A tyrosine in a loop of Acetobacter acyl-CoA synthetase marks the site studied here, which also takes in strands bearing small side chains and a loop carrying an aspartate. The binder is a helical minibinder of 80 residues.

Target sequence: MPHLFRTLGLFCATITATPALAQDTPPATSAQMYTGSMAGGQGTLKLVQTGDETFAEVSVVGDTCAGSAEGAAARHGTTWVVTTDPEYNGQSCRITFRMGAHGVIGSEEQNCAPYHNGACAFTHAQLARTAQ

Starting binder: NELLELYERVREEFYQGAQQALERANPEAREEILERVAVAEELLAQMREAAERGDGEGTRYFANNVKDVLMIIEYKAAQN

The two are predicted to dock like this:
Amino acid sequence: MPHLFRTLGLFCATITATPALAQDTPPATSAQMYTGSMAGGQGTLKLVQTGDETFAEVSVVGDTCAGSAEGAAARHGTTWVVTTDPEYNGQSCRITFRMGAHGVIGSEEQNCAPYHNGACAFTHAQLARTAQ
Amino acid sequence: NELLELYERVREEFYQGAQQALERANPEAREEILERVAVAEELLAQMREAAERGDGEGTRYFANNVKDVLMIIEYKAAQN
Repeated sequence: MPHLFRTLGLFCATITATPALAQDTPPATSAQMYTGSMAGGQGTLKLVQTGDETFAEVSVVGDTCAGSAEGAAARHGTTWVVTTDPEYNGQSCRITFRMGAHGVIGSEEQNCAPYHNGACAFTHAQLARTAQ
Repeated sequence: NELLELYERVREEFYQGAQQALERANPEAREEILERVAVAEELLAQMREAAERGDGEGTRYFANNVKDVLMIIEYKAAQN
């Protein structure tokens, strides 16, 4: 699935292998998927952790509505907070996911209206952890 | 023009995805998908207009809306 806004290739410089320096070991990458419901439809949260950084992709889709957002994810205790790059007059969409033992047990959003339509929103998430 | 190149990529991806969805869809889903294609075509026209005037924020806004329509189309095509 190509991402139209991210056509830049991932030509990371993985060719530099100087064992004495051990400075550019590629960071470990892991992904975790959560699926279930959000307001208006079927919801998905994908967290991709690379080293100490985490990137999130959030989506919701129903019969008549959809939405998606992506951005940096920061963990705060039992929550993940996803923040988009500022696109509209310096505003960022912010999505807060509450984590329980088996997945996401709730969510709220701020400034996310441009990222969804109709009855769809990133709120009220109830998402189960799924196999990657 | 970078924005017009983005428009052409979004348009190409939309029609490719919509065509694939139509090929898989049952007759009821096909009718609904075609209605959504008409919505996406209006959004693509607005995206092109924003791109022609150099409005990067507007271009990305309409691109995201086209992506949303494609998501709905793919969702409907996947229903059994």

All structures and outcomes are computed predictions, and none is measured in an experiment.

The starting binder meets the target mainly through its third helix. Binder E57 and Y61 rest against the target tyrosine, Y88, while binder D68 touches target A66 and hydrogen-bonds to target N117. Binder M71, I72 and Y75 cover the target stretch from V61 to A66, and binder R36, K76 and Q79 form hydrogen bonds with target D63. On the first helix, binder L6 and V10 touch target L4. Every replacement is in the binder, and each mutant is compared with the baseline, the best design up to that point.

E13L, in the first helix, is predicted to leave binding about the same. The glutamate only grazes target L4, and the leucine finds no lasting partner. The binder shifts, so that its K67 gains a hydrogen bond to target S68 and its K76 stops packing against target D63. The starting design remains the baseline.

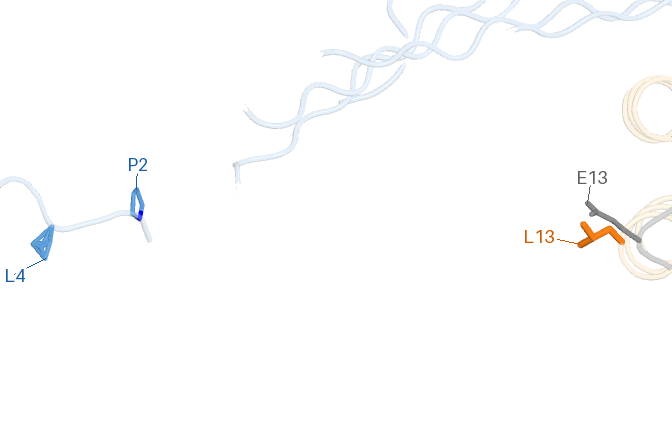
E13L near target P2 and L4, with the old side chain in gray, the new one in orange and target residues in blue. These views use one predicted model apiece and draw its polar contacts as dashes; a bond that most other predictions lack is treated as absent in the text.

The Y75D mutant is predicted to bind far worse and is dropped. The tyrosine, late in the third helix, lies across target V61, G62 and D63, whereas the mutant cannot be placed reliably on the target. Aspartate removes a broad packing surface and would bring a negative charge near target D63, either of which may contribute.

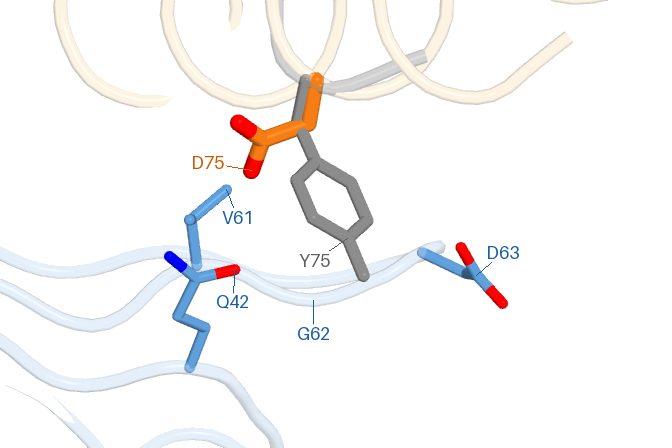
Y75D laid onto the earlier design's pose, with target Q42, V61, G62 and D63.

E57I, near the start of the third helix, is predicted to be helpful and enters the baseline. Both side chains lean on target Y88. A nonpolar group may suit the ring better in this design, although the contacts themselves show no difference.

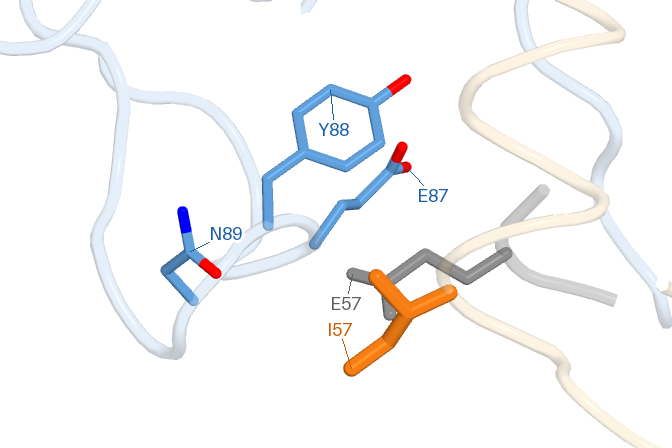
E57I beside target E87, Y88 and N89.

R36K+K67V is predicted to bind worse, and neither replacement is kept. In the second helix, binder R36 brushes target D63 and T64, and the lysine retains only the light touch on T64. Binder position 67, in the third helix, has no stable contact before or after. The binder moves on the target, but the loss cannot be assigned to either replacement.

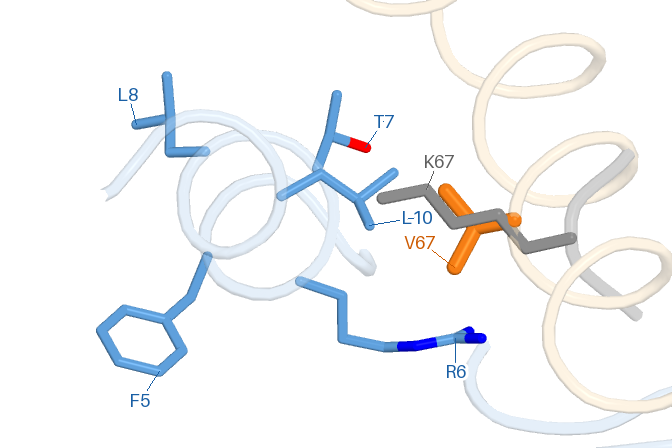
K67V with target F5, R6, T7, L8 and L10.

The third-helix replacement E74Y is predicted to be harmful and is discarded. The glutamate has no persistent contact with the target, and the placement of the mutant is uncertain, so the contacts do not explain this result.

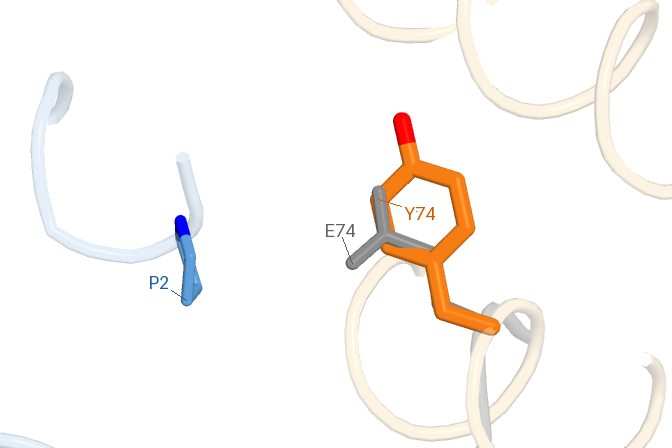
E74Y with target P2.

With D68L, in the middle of the third helix, the design is predicted to bind far better. Leucine gives up the aspartate's hydrogen bond to target N117, keeps the contact with A66 and extends to target G67 and H116. Nearby, binder R60 gains a salt bridge with target E87, binder N64 a hydrogen bond to the backbone of target P114, and binder K67 one to target S68. The small alanine and glycine probably leave a surface that leucine can cover without the cost of burying a charge. The baseline now carries E57I+D68L.

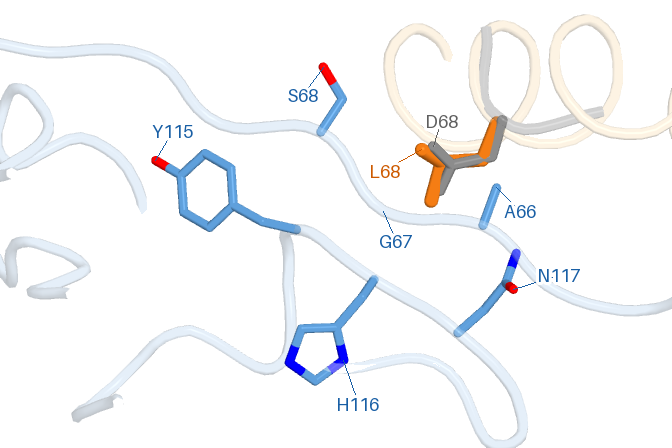
D68L among target A66, G67, S68, Y115, H116 and N117.

Y75I is predicted to be very harmful and is not retained. In this baseline the tyrosine covers target Q42 as well as V61, G62 and D63, while the mutant has no dependable bound arrangement. Hydrophobicity alone seems insufficient here, perhaps because a short, branched side chain cannot span the surface that a flat ring does.

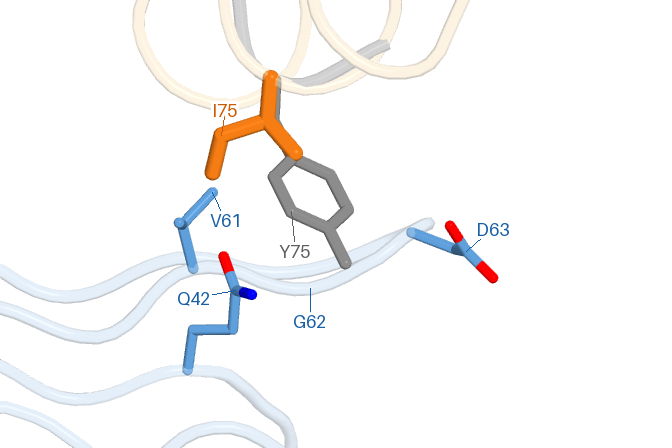
Y75I laid onto the earlier design's pose, with target Q42, V61, G62 and D63.

The I57E+N64H mutant is predicted to bind better. Binder I57 by now only skims target E87 and Y88, and the restored glutamate settles against Y88. Two turns along the helix, histidine trades the asparagine's hydrogen bond to the backbone of target P114 for bonds to the backbones of target S68 and Y115, and packs against both residues. The salt bridge from binder R60 to target E87 is lost. The histidine's bridging of a target strand and helix is a plausible source of the gain, but neither replacement is tested alone in this background. Both are carried forward, making the baseline N64H+D68L.

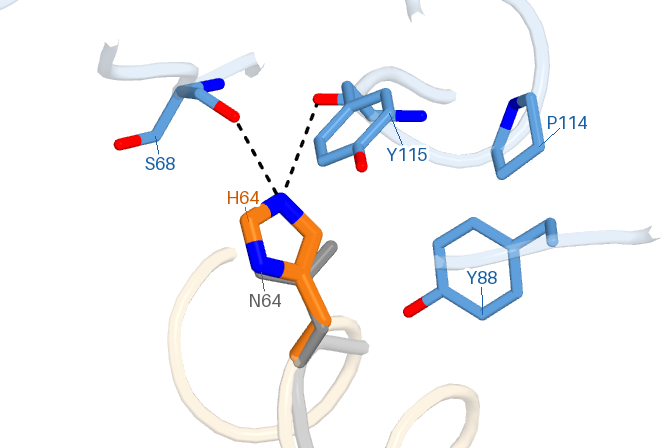
N64H with target S68, Y88, P114 and Y115.

K67Y is predicted to be harmless, with no gain, so the baseline keeps its lysine. A hydrogen bond to target S68 gives way to ring packing against target F5 and S68, and the two interactions may be of similar value.

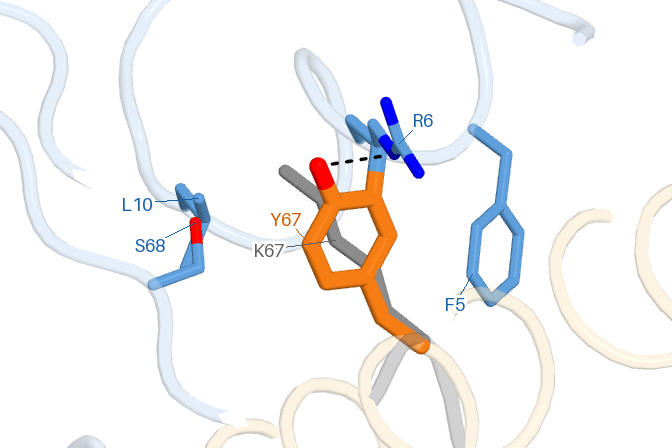
K67Y with target F5, R6, L10 and S68, the old binder laid onto the new pose.

For I72V, predicted binding is essentially unchanged, and isoleucine stays. Valine, one carbon smaller, still meets target T64 and C65 but no longer reaches A66. That contact appears dispensable, possibly because binder L68 and M71 also cover the alanine.

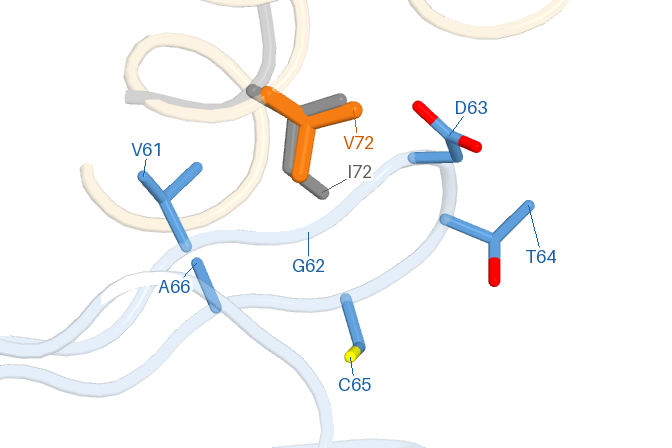
I72V against the target stretch from V61 to A66.

The Y75F mutant is predicted to bind about as well as the baseline and does not displace it. Phenylalanine preserves the packing against target Q42, V61, G62 and D63, which suggests that the ring matters and the hydroxyl adds little.

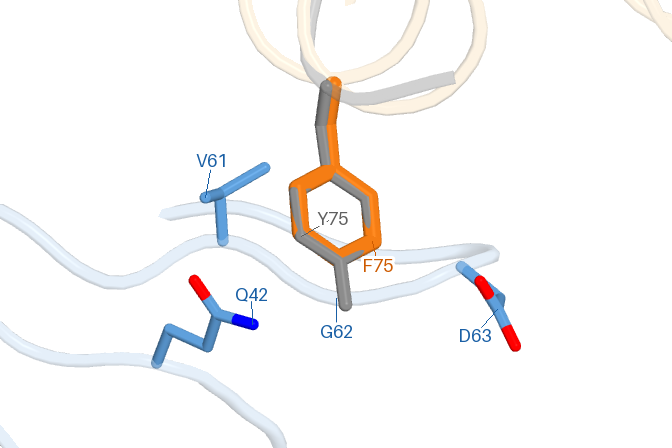
Y75F with target Q42, V61, G62 and D63.

Y61F is predicted to be neutral and is not adopted. Either ring lies against target Y88 and P114, so this hydroxyl also seems unnecessary.

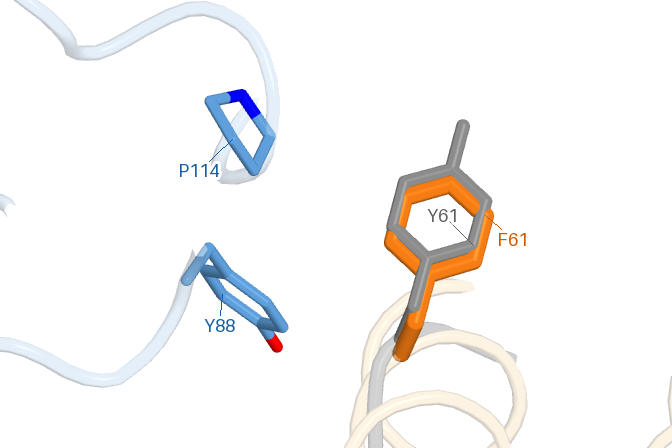
Y61F beside target Y88 and P114.

Y75W is predicted to be harmless, and the baseline stands. The larger ring keeps target Q42, V61 and G62 but loses D63. Around that target aspartate, binder K76 gains a salt bridge, binder Q79 loses its hydrogen bond, and binder E32 brings a like charge close. These changes may offset one another, and the result fits a general preference for an aromatic ring at binder position 75.

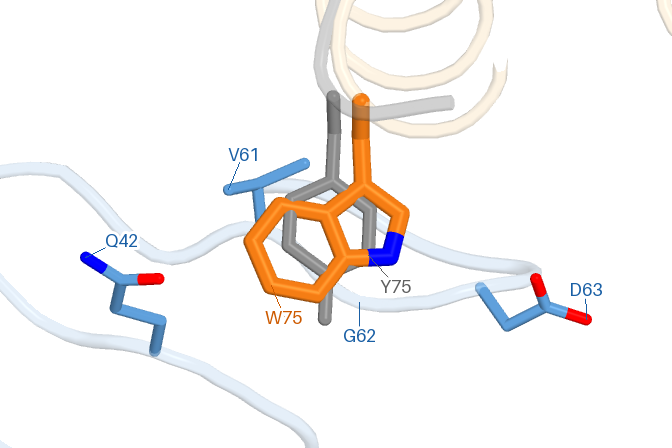
Y75W with target Q42, V61, G62 and D63.

The L68R mutant is predicted to bind far worse and is rejected. Leucine in the baseline contacts target A66, G67, S68 and H116. Arginine keeps all but S68 and adds a hydrogen bond to the backbone of target P114. Meanwhile, binder H64 leaves target S68 for Y88, and binder Y61 loses target P114. The likely cost is a long, charged side chain in a closely packed part of the interface, which the new bond does not repay.

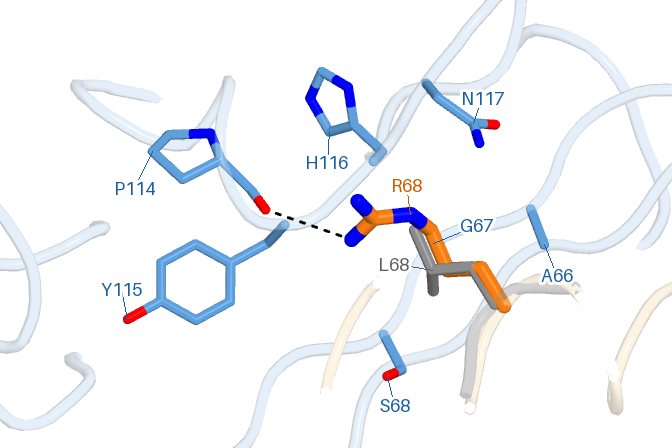
L68R with target A66 to S68 and P114 to N117.

L68Y is predicted to be harmful, so leucine remains. Tyrosine retains the leucine's partners, adds target Y115 and hydrogen-bonds to the backbones of target P114 and Y115. Binder H64 again exchanges target S68 for Y88, and binder Y61 parts from target P114. The added contacts bring no advantage, perhaps because a polar hydroxyl is costly to accommodate here.

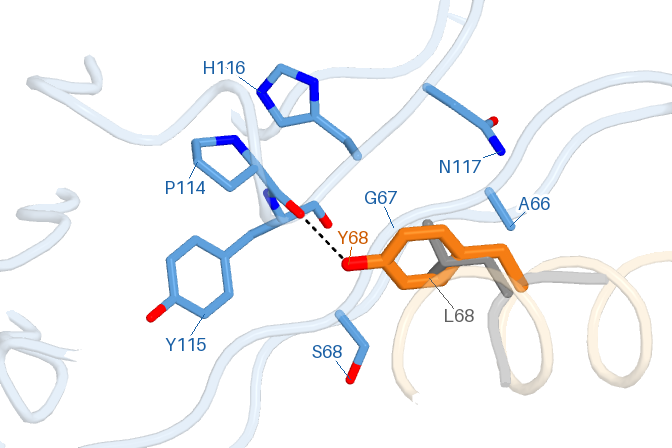
L68Y with target A66 to S68 and P114 to N117.

E57Q+L68F is predicted to bind much like the baseline and is not carried forward. Glutamine stays on target Y88 and adds hydrogen bonds to target N89. Phenylalanine keeps target A66, G67 and H116, exchanging S68 for Y115 and N117, and binder V10 picks up target F5. Binder H64 and Y61 lose the same contacts as with L68R and L68Y, so those losses need not be damaging in themselves. A wholly nonpolar ring appears acceptable at position 68, at least alongside E57Q.

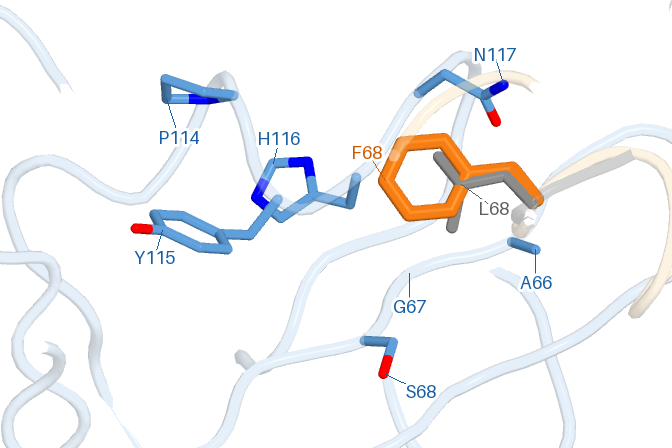
L68F with target A66 to S68 and P114 to N117, the old binder laid onto the new pose.

With H64Q+L68T, the design is predicted to bind worse, and the pair is set aside. Glutamine preserves the histidine's bonds to the backbones of target S68 and Y115, and replaces packing on S68 with a further hydrogen bond. Threonine packs only against target A66 and bonds to target N117, as the original aspartate does. Reduced nonpolar coverage at binder position 68 is a reasonable explanation, although the two replacements are not separated.

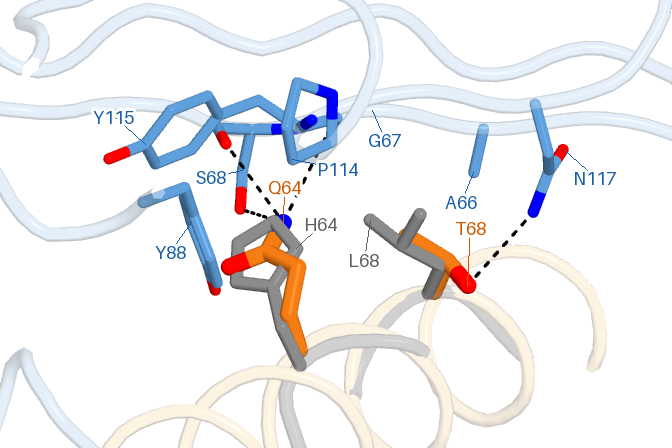
H64Q+L68T with target A66, G67, S68, Y88, P114, Y115 and N117.

On its own, E57Q is predicted to be harmless but no better, and glutamate is retained. Glutamine holds the contact with target Y88 and bonds to the backbone of target N89, while binder R60 regains its salt bridge with target E87. The neutral result suggests that E57Q is not masking a large penalty from L68F in the earlier pair.

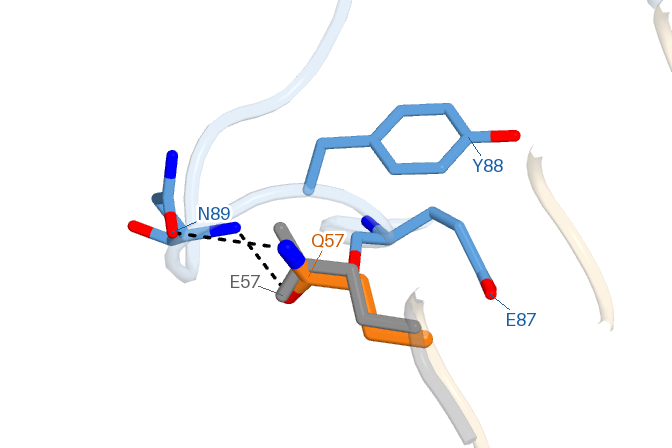
E57Q beside target E87, Y88 and N89.

The L68A mutant is predicted to bind worse and is not kept. Alanine reaches only target A66, giving up G67, S68 and H116, and binder H64 again turns from target S68 to Y88. Since alanine adds no polar group, the result implies that size matters here as well as nonpolar character.

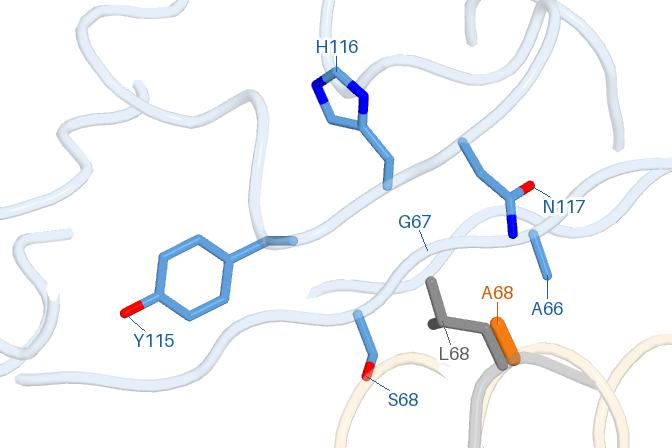
L68A among target A66, G67, S68, Y115, H116 and N117.

The best design overall is N64H+D68L, with position 57 back at its original glutamate. It is predicted to bind far better than the starting binder, and its interface is modelled with confidence.

Final binder: NELLELYERVREEFYQGAQQALERANPEAREEILERVAVAEELLAQMREAAERGDGEGTRYFAHNVKLVLMIIEYKAAQN

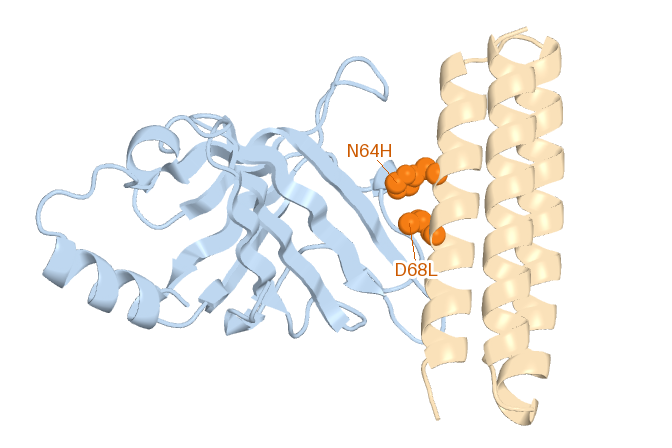
The whole final complex, with the target in pale blue, the binder in pale orange and the side chains changed by N64H+D68L as orange spheres.

Against this target, the predictions favor one helix face carrying two large packing side chains. Binder position 68 needs a sizeable nonpolar residue over target A66, G67 and H116: leucine serves, and phenylalanine appears tolerated. Binder position 75 needs an aromatic ring over target Q42, V61 and G62, with tyrosine, phenylalanine and tryptophan about equal. Histidine at binder position 64, linking target S68 and Y115, belongs to the favored design, though its benefit is seen only together with the return of E57.

The surrounding binder positions are more permissive, accepting tyrosine or phenylalanine at 61, lysine or tyrosine at 67, isoleucine or valine at 72, and glutamate or glutamine at 57, where isoleucine also helps in the starting background. The predictions disfavor charged, hydroxyl-bearing or very small side chains at 68, aspartate or isoleucine at 75 and, for unclear reasons, E74Y and R36K+K67V. Extra hydrogen bonds alone are a poor guide to predicted binding at this site, and at position 68 they do not substitute for a nonpolar fit.